The starting design was a 65-residue minibinder that lay against homocysteine desulfhydrase from Lactobacillus equicursoris, touching it with two helices. All structures and outcomes described here were computed, and none was measured.

Target sequence: MSQEEKKQDAKDQLAFATIAAEAGSIKDGANPVSQPIYLSACYRHPSLDQAINFDRLKGFTYSRVEAPNRKVAEETIAKMEEGYQAFAVASGMAAVQLVLSVLKSGDEVVSLDDLYGGDFRYFRHLESHFGIAFKQWNGQKVEDLVSLLTDKTKIVWLETPSNPTMKELDIKKIADAVHNFNEKILVAVDNTFYTPYYQKPLTLGADVVIHSATKYLGGHNDILGGLVVVNDPDLANTYFQYTITVGDTMSNFDSWLLTRSLKTLPIRMDRHTASAQKIAKFLETANHVEKVLYPGKAGMISFYLDSEAEVERVLNSVKVITFAESLGGAESLITIPYYQTHDDVEAEQRVRLGITTKLLRLSVGLEGPDDLIADLKQALGD

Starting binder sequence: SDDDDEDDAEARAFLRKLYREVRERSKEKGKSHEEFRDIWDLLYYMAKNGYSREEVLEEMERLFG

Computed backbone of the complex, before any changes:
Amino acid sequence: MSQEEKKQDAKDQLAFATIAAEAGSIKDGANPVSQPIYLSACYRHPSLDQAINFDRLKGFTYSRVEAPNRKVAEETIAKMEEGYQAFAVASGMAAVQLVLSVLKSGDEVVSLDDLYGGDFRYFRHLESHFGIAFKQWNGQKVEDLVSLLTDKTKIVWLETPSNPTMKELDIKKIADAVHNFNEKILVAVDNTFYTPYYQKPLTLGADVVIHSATKYLGGHNDILGGLVVVNDPDLANTYFQYTITVGDTMSNFDSWLLTRSLKTLPIRMDRHTASAQKIAKFLETANHVEKVLYPGKAGMISFYLDSEAEVERVLNSVKVITFAESLGGAESLITIPYYQTHDDVEAEQRVRLGITTKLLRLSVGLEGPDDLIADLKQALGD
Amino acid sequence: SDDDDEDDAEARAFLRKLYREVRERSKEKGKSHEEFRDIWDLLYYMAKNGYSREEVLEEMERLFG
Repeated sequence: MSQEEKKQDAKDQLAFATIAAEAGSIKDGANPVSQPIYLSACYRHPSLDQAINFDRLKGFTYSRVEAPNRKVAEETIAKMEEGYQAFAVASGMAAVQLVLSVLKSGDEVVSLDDLYGGDFRYFRHLESHFGIAFKQWNGQKVEDLVSLLTDKTKIVWLETPSNPTMKELDIKKIADAVHNFNEKILVAVDNTFYTPYYQKPLTLGADVVIHSATKYLGGHNDILGGLVVVNDPDLANTYFQYTITVGDTMSNFDSWLLTRSLKTLPIRMDRHTASAQKIAKFLETANHVEKVLYPGKAGMISFYLDSEAEVERVLNSVKVITFAESLGGAESLITIPYYQTHDDVEAEQRVRLGITTKLLRLSVGLEGPDDLIADLKQALGD
Repeated sequence: SDDDDEDDAEARAFLRKLYREVRERSKEKGKSHEEFRDIWDLLYYMAKNGYSREEVLEEMERLFG
């Protein structure tokens, strides 16, 4: 037996692909290979003693509290992110709500200035209705971020890579600086674009990870969902109490479907990356393309065209690629963030961020990349 | 603000370091996610309930030894 085989037999760390493929292994009376869908809203108590001493970690009572398929999805993503506990919720915005649920009047949040518009819409709601203050950092100098922190700061909110300009942040450097200022500040990272396949923020010093499960994790444009992953058990209990109170939990069916999609996350992300690398290289030399923003991983490419007329021609001319919002599915989607995903951001700020009327965002799907290139060529008049 | 904020900050710094250690050792020893959670729960409980940092670190060494 080779040294490598002996190391494998010694039960070293499991590969990410193994964790993904083994998702959904439920050991019940039937011992199924594929997890069943549990559609029951409630579960029987075998005795009064069991009901009085109920342990939600070892059983089920009501689906708002715990649900079998949701628990599997939560355990799977917690393993993938190398976190303590995950919370599967009804949408990406429900995940944002959960993370911000710990804030009280007078608390402050410092966020990246380049976030999804829905985040800023909810921030404005918290400002106006609950007296929570929001400050923005431009994502450049960490010293400038630290200068925004006060004794009222509870959360630093990051997204990396940023939507839509693909700005990458050094999570470790930022988390170290924030925690050196005040160890009690939570560093929250939206990891939707990179997924735990390419980036695990909790291993880099973040306290909270946020996902729109609607995107790569769901991977097929057929789930609306969110995930939150934490490393602190007291925070996990706080989030648990919030979710059972508000009731915005992911259903068993959506959780089953999410777990099914997670099994193929490594293969899907590999294909997204390989295709996006090829397409980004084509775009760098394509007619009318002035600049390409691609971080080298995953399937999200942004690029600038030389005129608004060219943007209109491309959006009206693509045939395989679909003009739509969203991202991370099997189908390639092209979006103009200025008018769509970021229209809630003030126009002057959009322009300062580089979100202009000439910027397109491409979510590269699972189609043959040569077919996508051919579609872009014909749309660009190349 | 809480008049315990400085003590809480030191406790959180220790807990972050401890979390990194437990995570890394769990991976090295091939612990399941459930085993990792159980170990982290115990050490976290100890840190929050009057055990010294030395006692918590000794228990970690015992659990992974």

The binder's first helix ran along a charged surface made largely of loops. Its Asp5 and Asp8 paired with the target's Lys184, Arg12 with Asp232, Arg16 with Glu183 and Asp207, and both Arg23 and Lys27 with Glu82. On the second helix, binder residues Arg37, Trp40 and Asp41 gathered around the target's Tyr84, while Tyr44 and Lys48 reached the target's loop from Asp232 to Asp234.

## Variant 1: position 19

Mutating the binder's tyrosine 19 to serine left the calculation indifferent. Tyr19 had hydrogen-bonded to the backbone of the target's Glu82 and packed against Asn231. The much shorter serine hydrogen-bonded to Asn231 instead. Nearby, the binder's Arg23 traded its salt bridge with Glu82 for hydrogen bonds to that residue's backbone and to Asn231, which may have compensated for the missing ring. The starting design remained the running best.

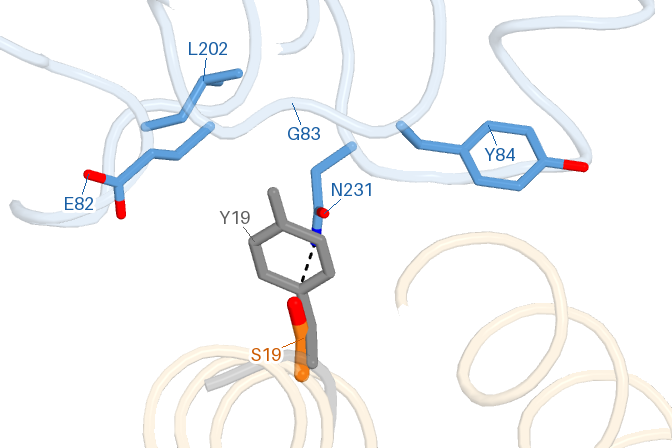
Binder tyrosine 19 to serine near the target's Glu82 and Asn231, with the old side chain gray, the new one orange and target residues blue. These views use one predicted model apiece and draw its polar contacts as dashes; the discussion ignores those that don't recur across predictions.

## Variant 2: positions 27, 30 and 40

The calculation disfavored a variant combining lysine 27 to histidine, glycine 30 to glutamine and tryptophan 40 to glutamine. Lys27 had packed against the target's Gln13 and Glu82 and formed a salt bridge with the latter, whereas histidine offered only a hydrogen bond to Glu82. Gln40 still touched the target's Tyr84 but lacked tryptophan's packing against Pro233 and its bond to the Asn231 backbone. Loop position 30 made no steady contact either way.

The binder also shifted, separating its Asp8 from the target's Lys184 and breaking the bond from its Tyr44 to Asp232. Losing either the charge or the aromatic ring could explain the result. None of the mutations was kept.

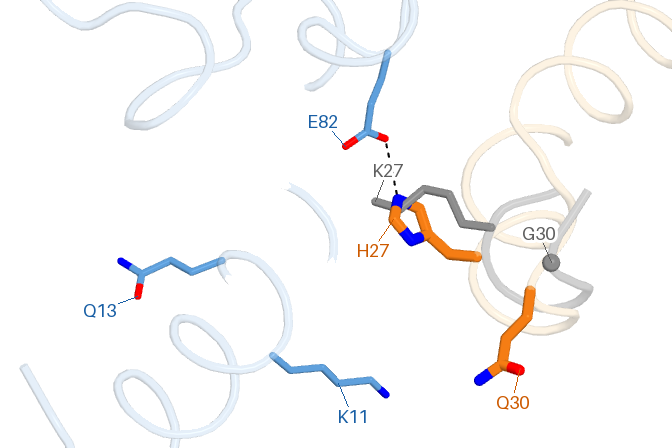
Binder lysine 27 to histidine and glycine 30 to glutamine, with the target's Lys11, Gln13 and Glu82.

## Variant 3: position 5

Aspartate 5 to glutamate was neither favored nor disfavored. Although glutamate preserved the negative charge, it made no steady contact where aspartate had paired with the target's Lys184. This suggested that the salt bridge near the binder's tip contributed little. Asp5 stayed.

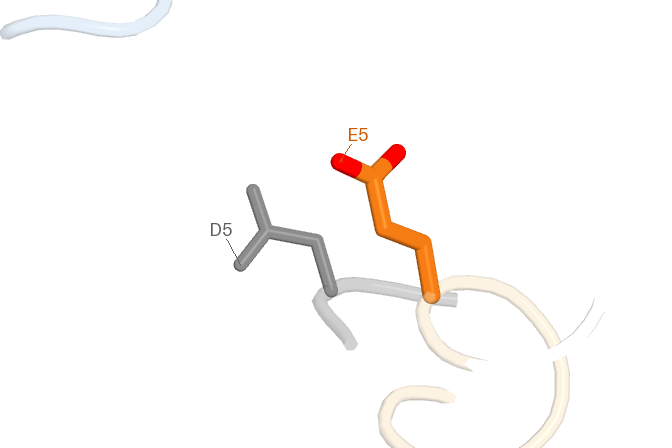
Binder aspartate 5 to glutamate, with the old binder laid onto the new pose and no target residue close enough to draw.

## Variant 4: positions 8, 16 and 19

Together, aspartate 8 to asparagine, arginine 16 to valine and tyrosine 19 to phenylalanine were disfavored by the calculation. Neutral Asn8 let go of the target's Lys184. Arg16 had formed salt bridges with the target's Glu183 and Asp207 and hydrogen bonds to His179 and the Glu183 backbone, and short, nonpolar valine replaced none of these. Phe19 packed against the target's Gly83, Tyr84 and Asn231 but had no hydroxyl for the Glu82 backbone.

Removing the well-connected arginine was a plausible main cost, though no variant tested it alone. The running best was unchanged.

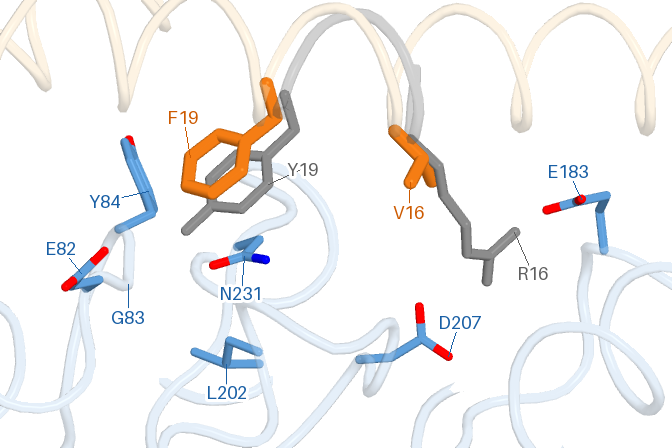
Binder tyrosine 19 to phenylalanine and arginine 16 to valine, with target residues including Glu82, Glu183, Asp207 and Asn231.

## Variant 5: positions 19, 23 and 37

Tyrosine 19 to asparagine, arginine 23 to threonine and arginine 37 to tryptophan made a combination that the calculation strongly disfavored. The original residues had engaged the target around Glu82, Tyr84 and Gln85, on both sides of the gap between the binder's helices. The variant could not be placed reliably on the target, so there were no new contacts to explain the loss or assign it to one mutation. It was set aside.

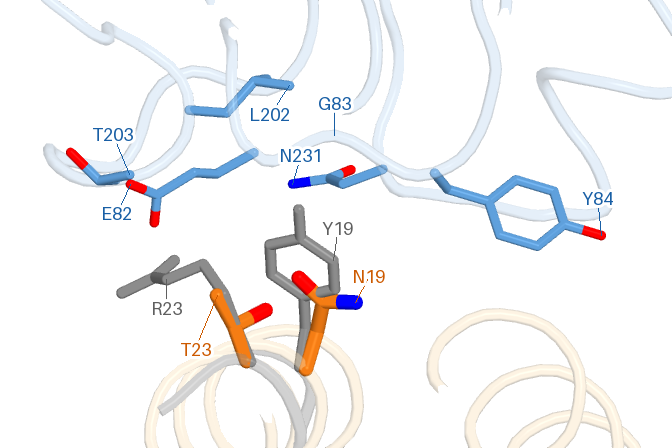
Binder tyrosine 19 to asparagine and arginine 23 to threonine, laid onto the earlier design's pose near the target's Glu82, Thr203 and Asn231.

## Variant 6: positions 12, 19 and 37

The calculation showed no preference when arginine 12 to tryptophan, tyrosine 19 to serine and arginine 37 to leucine were made together. Trp12 retained packing against the target's Glu183 and Lys184 without arginine's backbone hydrogen bond or its salt bridge to Asp232. Leu37 likewise kept the packing against the target's Tyr84 but lost the hydrogen bonds. Ser19 and Arg23 gained the same bonds as in variant 1.

Packing may therefore have been enough at positions 12 and 37, although gains and losses could have canceled. The starting design was retained.

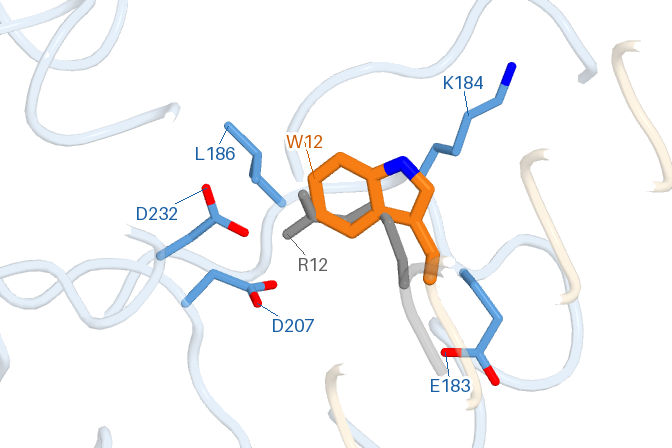
Binder arginine 12 to tryptophan, with target residues including Glu183, Lys184 and Asp232.

## Variant 7: position 9

Alanine 9 to glutamine was favored by the calculation. Alanine's methyl group had only grazed the target's Glu183. The longer glutamine packed against Asn182 and Glu183, and hydrogen-bonded to Asn182 and the Glu183 backbone. An amide suits such a loop because it can both donate and accept hydrogen bonds without adding charge. Since this was the only mutation, the new contacts were the likely source of the predicted gain. This variant became the running best.

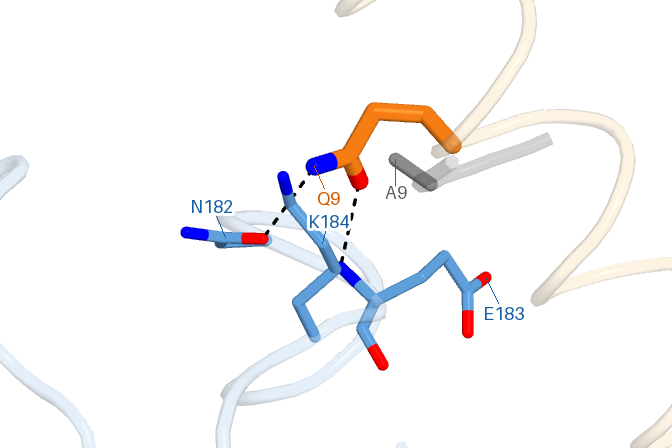
Binder alanine 9 to glutamine beside the target's Asn182, Glu183 and Lys184.

## Variant 8: position 5

With Gln9 in place, aspartate 5 to glutamate made no appreciable difference to the calculation. Asp5 now only brushed the target's Lys184, and the longer glutamate reached it to form a salt bridge. Exposed ion pairs often yield little because water already solvates both charges well, which may have applied here. The mutation was not carried forward.

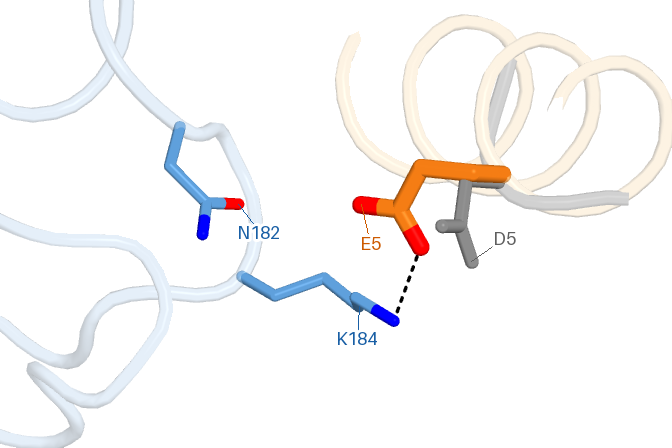
Binder aspartate 5 to glutamate near the target's Asn182 and Lys184.

## Variant 9: position 12

Reversing a charge, arginine 12 to glutamate, came out level with the running best. The salt bridge with the target's Asp232 gave way to a close approach of like charges, yet Glu12 packed against Glu183 and Lys184. As with tryptophan, lying along this loop seemed to matter more than the charge at the side chain's end. Arg12 was retained.

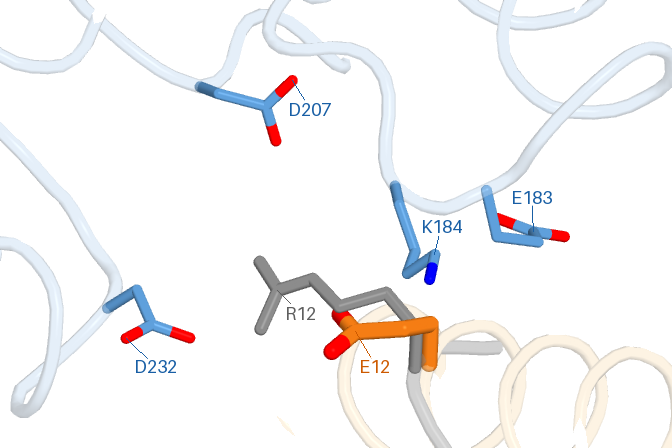
Binder arginine 12 to glutamate among the target's Glu183, Lys184, Asp207 and Asp232.

## Variant 10: positions 23, 37 and 40

The calculation favored a variant carrying arginine 23 to leucine, arginine 37 to lysine and tryptophan 40 to tyrosine. Leu23 still packed against the target's Glu82 but gave up the salt bridge and the contact with Thr203. Lys37 preserved arginine's packing and backbone hydrogen bond at the target's Tyr84. Tyr40, like tryptophan, rested against Tyr84 and Pro233 and bonded to the Asn231 backbone.

The binder's Tyr19 also gained packing against the target's Leu202. A snugger nonpolar fit might have helped, but the contacts did not single out one mutation. All three joined Gln9 in the new running best.

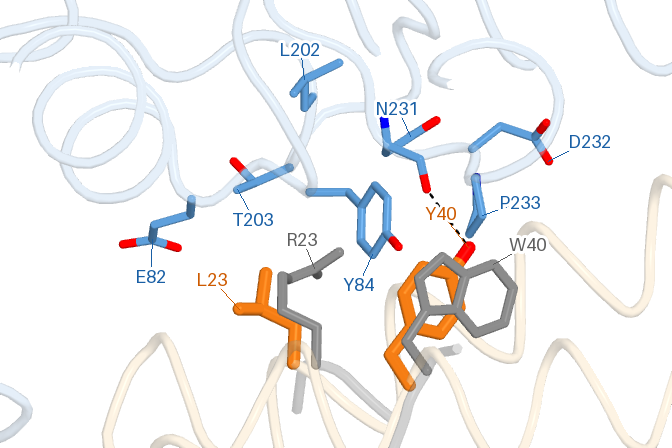
Binder tryptophan 40 to tyrosine and arginine 23 to leucine, with target residues including Glu82, Tyr84, Leu202 and Pro233.

## Variant 11: positions 12, 27 and 32

When arginine 12 to glutamate was combined with lysine 27 to leucine and serine 32 to glycine, the result was strongly disfavored. Glu12 again packed against the target's Glu183 and Lys184 without pairing with Asp232. Leu27 touched the target's Glu82 but could not form a salt bridge, and loop position 32 had no steady contact before or after. Elsewhere, the binder's Lys37 gained a bond to Gln85, while Gln9, Tyr19 and Tyr40 each lost a contact.

Glu12 had been tolerated in an earlier background, so suspicion fell on the other mutations. With Arg23 already gone, Lys27 had been the remaining charged partner of Glu82, and glycine might also have loosened the binder's loop. These possibilities were not separated, and the running best stood.

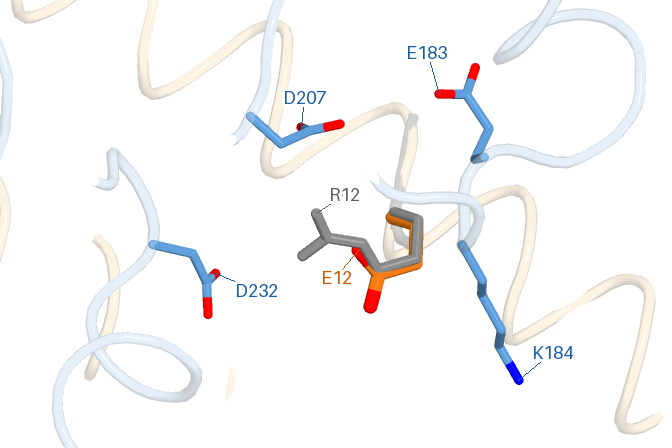
Binder arginine 12 to glutamate, with the target's Glu183, Lys184, Asp207 and Asp232.

## Variant 12: position 12

For arginine 12 to tyrosine, the calculation leaned neither way. The ring packed against the target's Glu183 and Lys184, and the salt bridge to Asp232 disappeared. This again suggested that varied side chains could serve here by covering the loop. The arginine stayed.

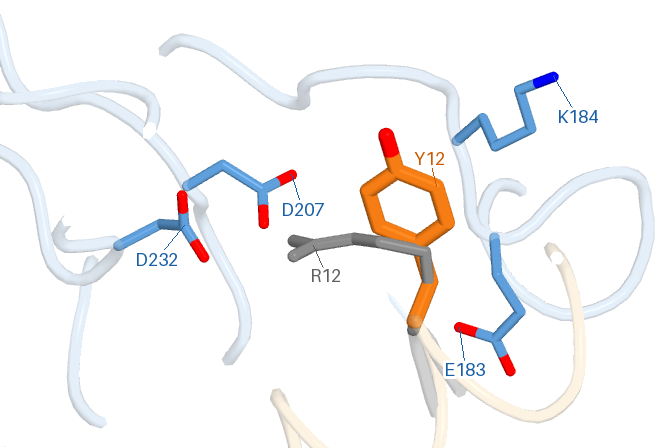
Binder arginine 12 to tyrosine near the target's Glu183, Lys184 and Asp232.

## Variant 13: position 8

Aspartate 8 to glutamate was a neutral change in the calculation. Glutamate kept the salt bridge to the target's Lys184 and added packing against it, while the binder's Arg16 gained a bond to the Ile185 backbone. These extra contacts brought no clear predicted benefit, and Asp8 was kept.

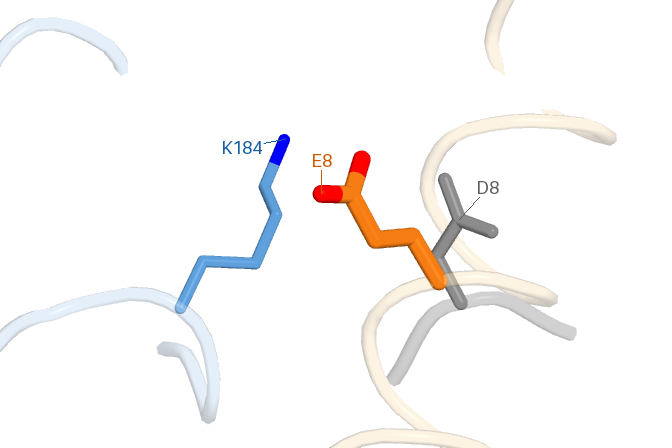
Binder aspartate 8 to glutamate beside the target's Lys184.

## Variant 14: position 5

On the current running best, aspartate 5 to glutamate left the prediction essentially unchanged. Either side chain only skimmed the target's Lys184, consistent with a position at the fringe of the interface. The mutation was not adopted.

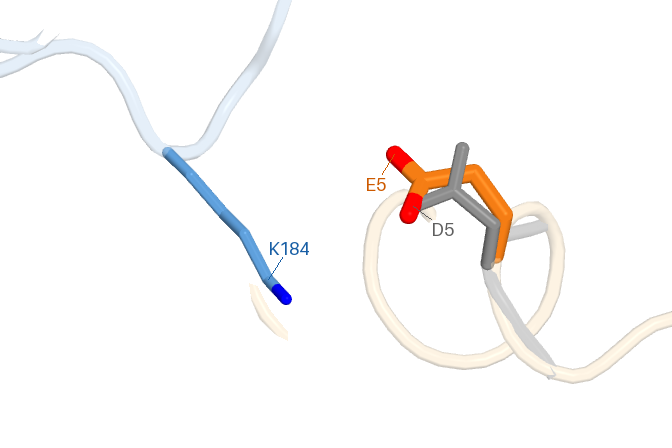
Binder aspartate 5 to glutamate near the target's Lys184.

## The resulting design

Variant 10 was the best overall, carrying Gln9, Leu23, Lys37 and Tyr40. The calculation favored it over the starting design and predicted its interface with confidence.

Its sequence: SDDDDEDDQEARAFLRKLYREVLERSKEKGKSHEEFKDIYDLLYYMAKNGYSREEVLEEMERLFG

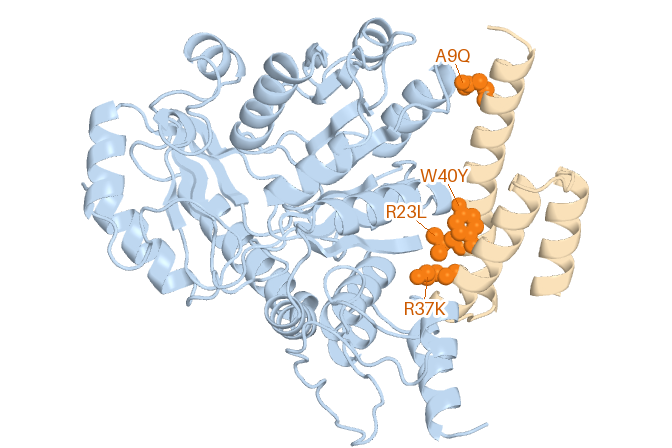
The whole final complex, with the target pale blue, the binder pale orange and side chains that differ from the start as orange spheres.

## What the target wanted

On the binder's first helix, the predictions favored glutamine at position 9, reaching the target's Asn182 and Glu183. This was the only gain traced to a single mutation. They also supported keeping Arg16 between the target's Glu183 and Asp207 and Lys27 beside Glu82, though that evidence came from combined mutations. Leucine suited position 23 with Lys27 present. Positions 5 and 8 accepted either acidic residue, position 12 tolerated charged or aromatic side chains, and position 19 accepted tyrosine or serine.

On the second helix, the favored designs had an aromatic residue at position 40 against the target's Tyr84 and Pro233, and arginine or lysine at 37 alongside Tyr84. The binder's His33, Asp41, Tyr44 and Lys48 completed this face but were never varied.

The predictions argued against combinations that removed the positive charge at 16 or 27, took away the ring at 40, or put tryptophan at 37 while shortening both 19 and 23. Overall, they favored preserving these central contacts and extending a polar side chain to a loop that was within reach, while adding a salt bridge at the fringe earned nothing.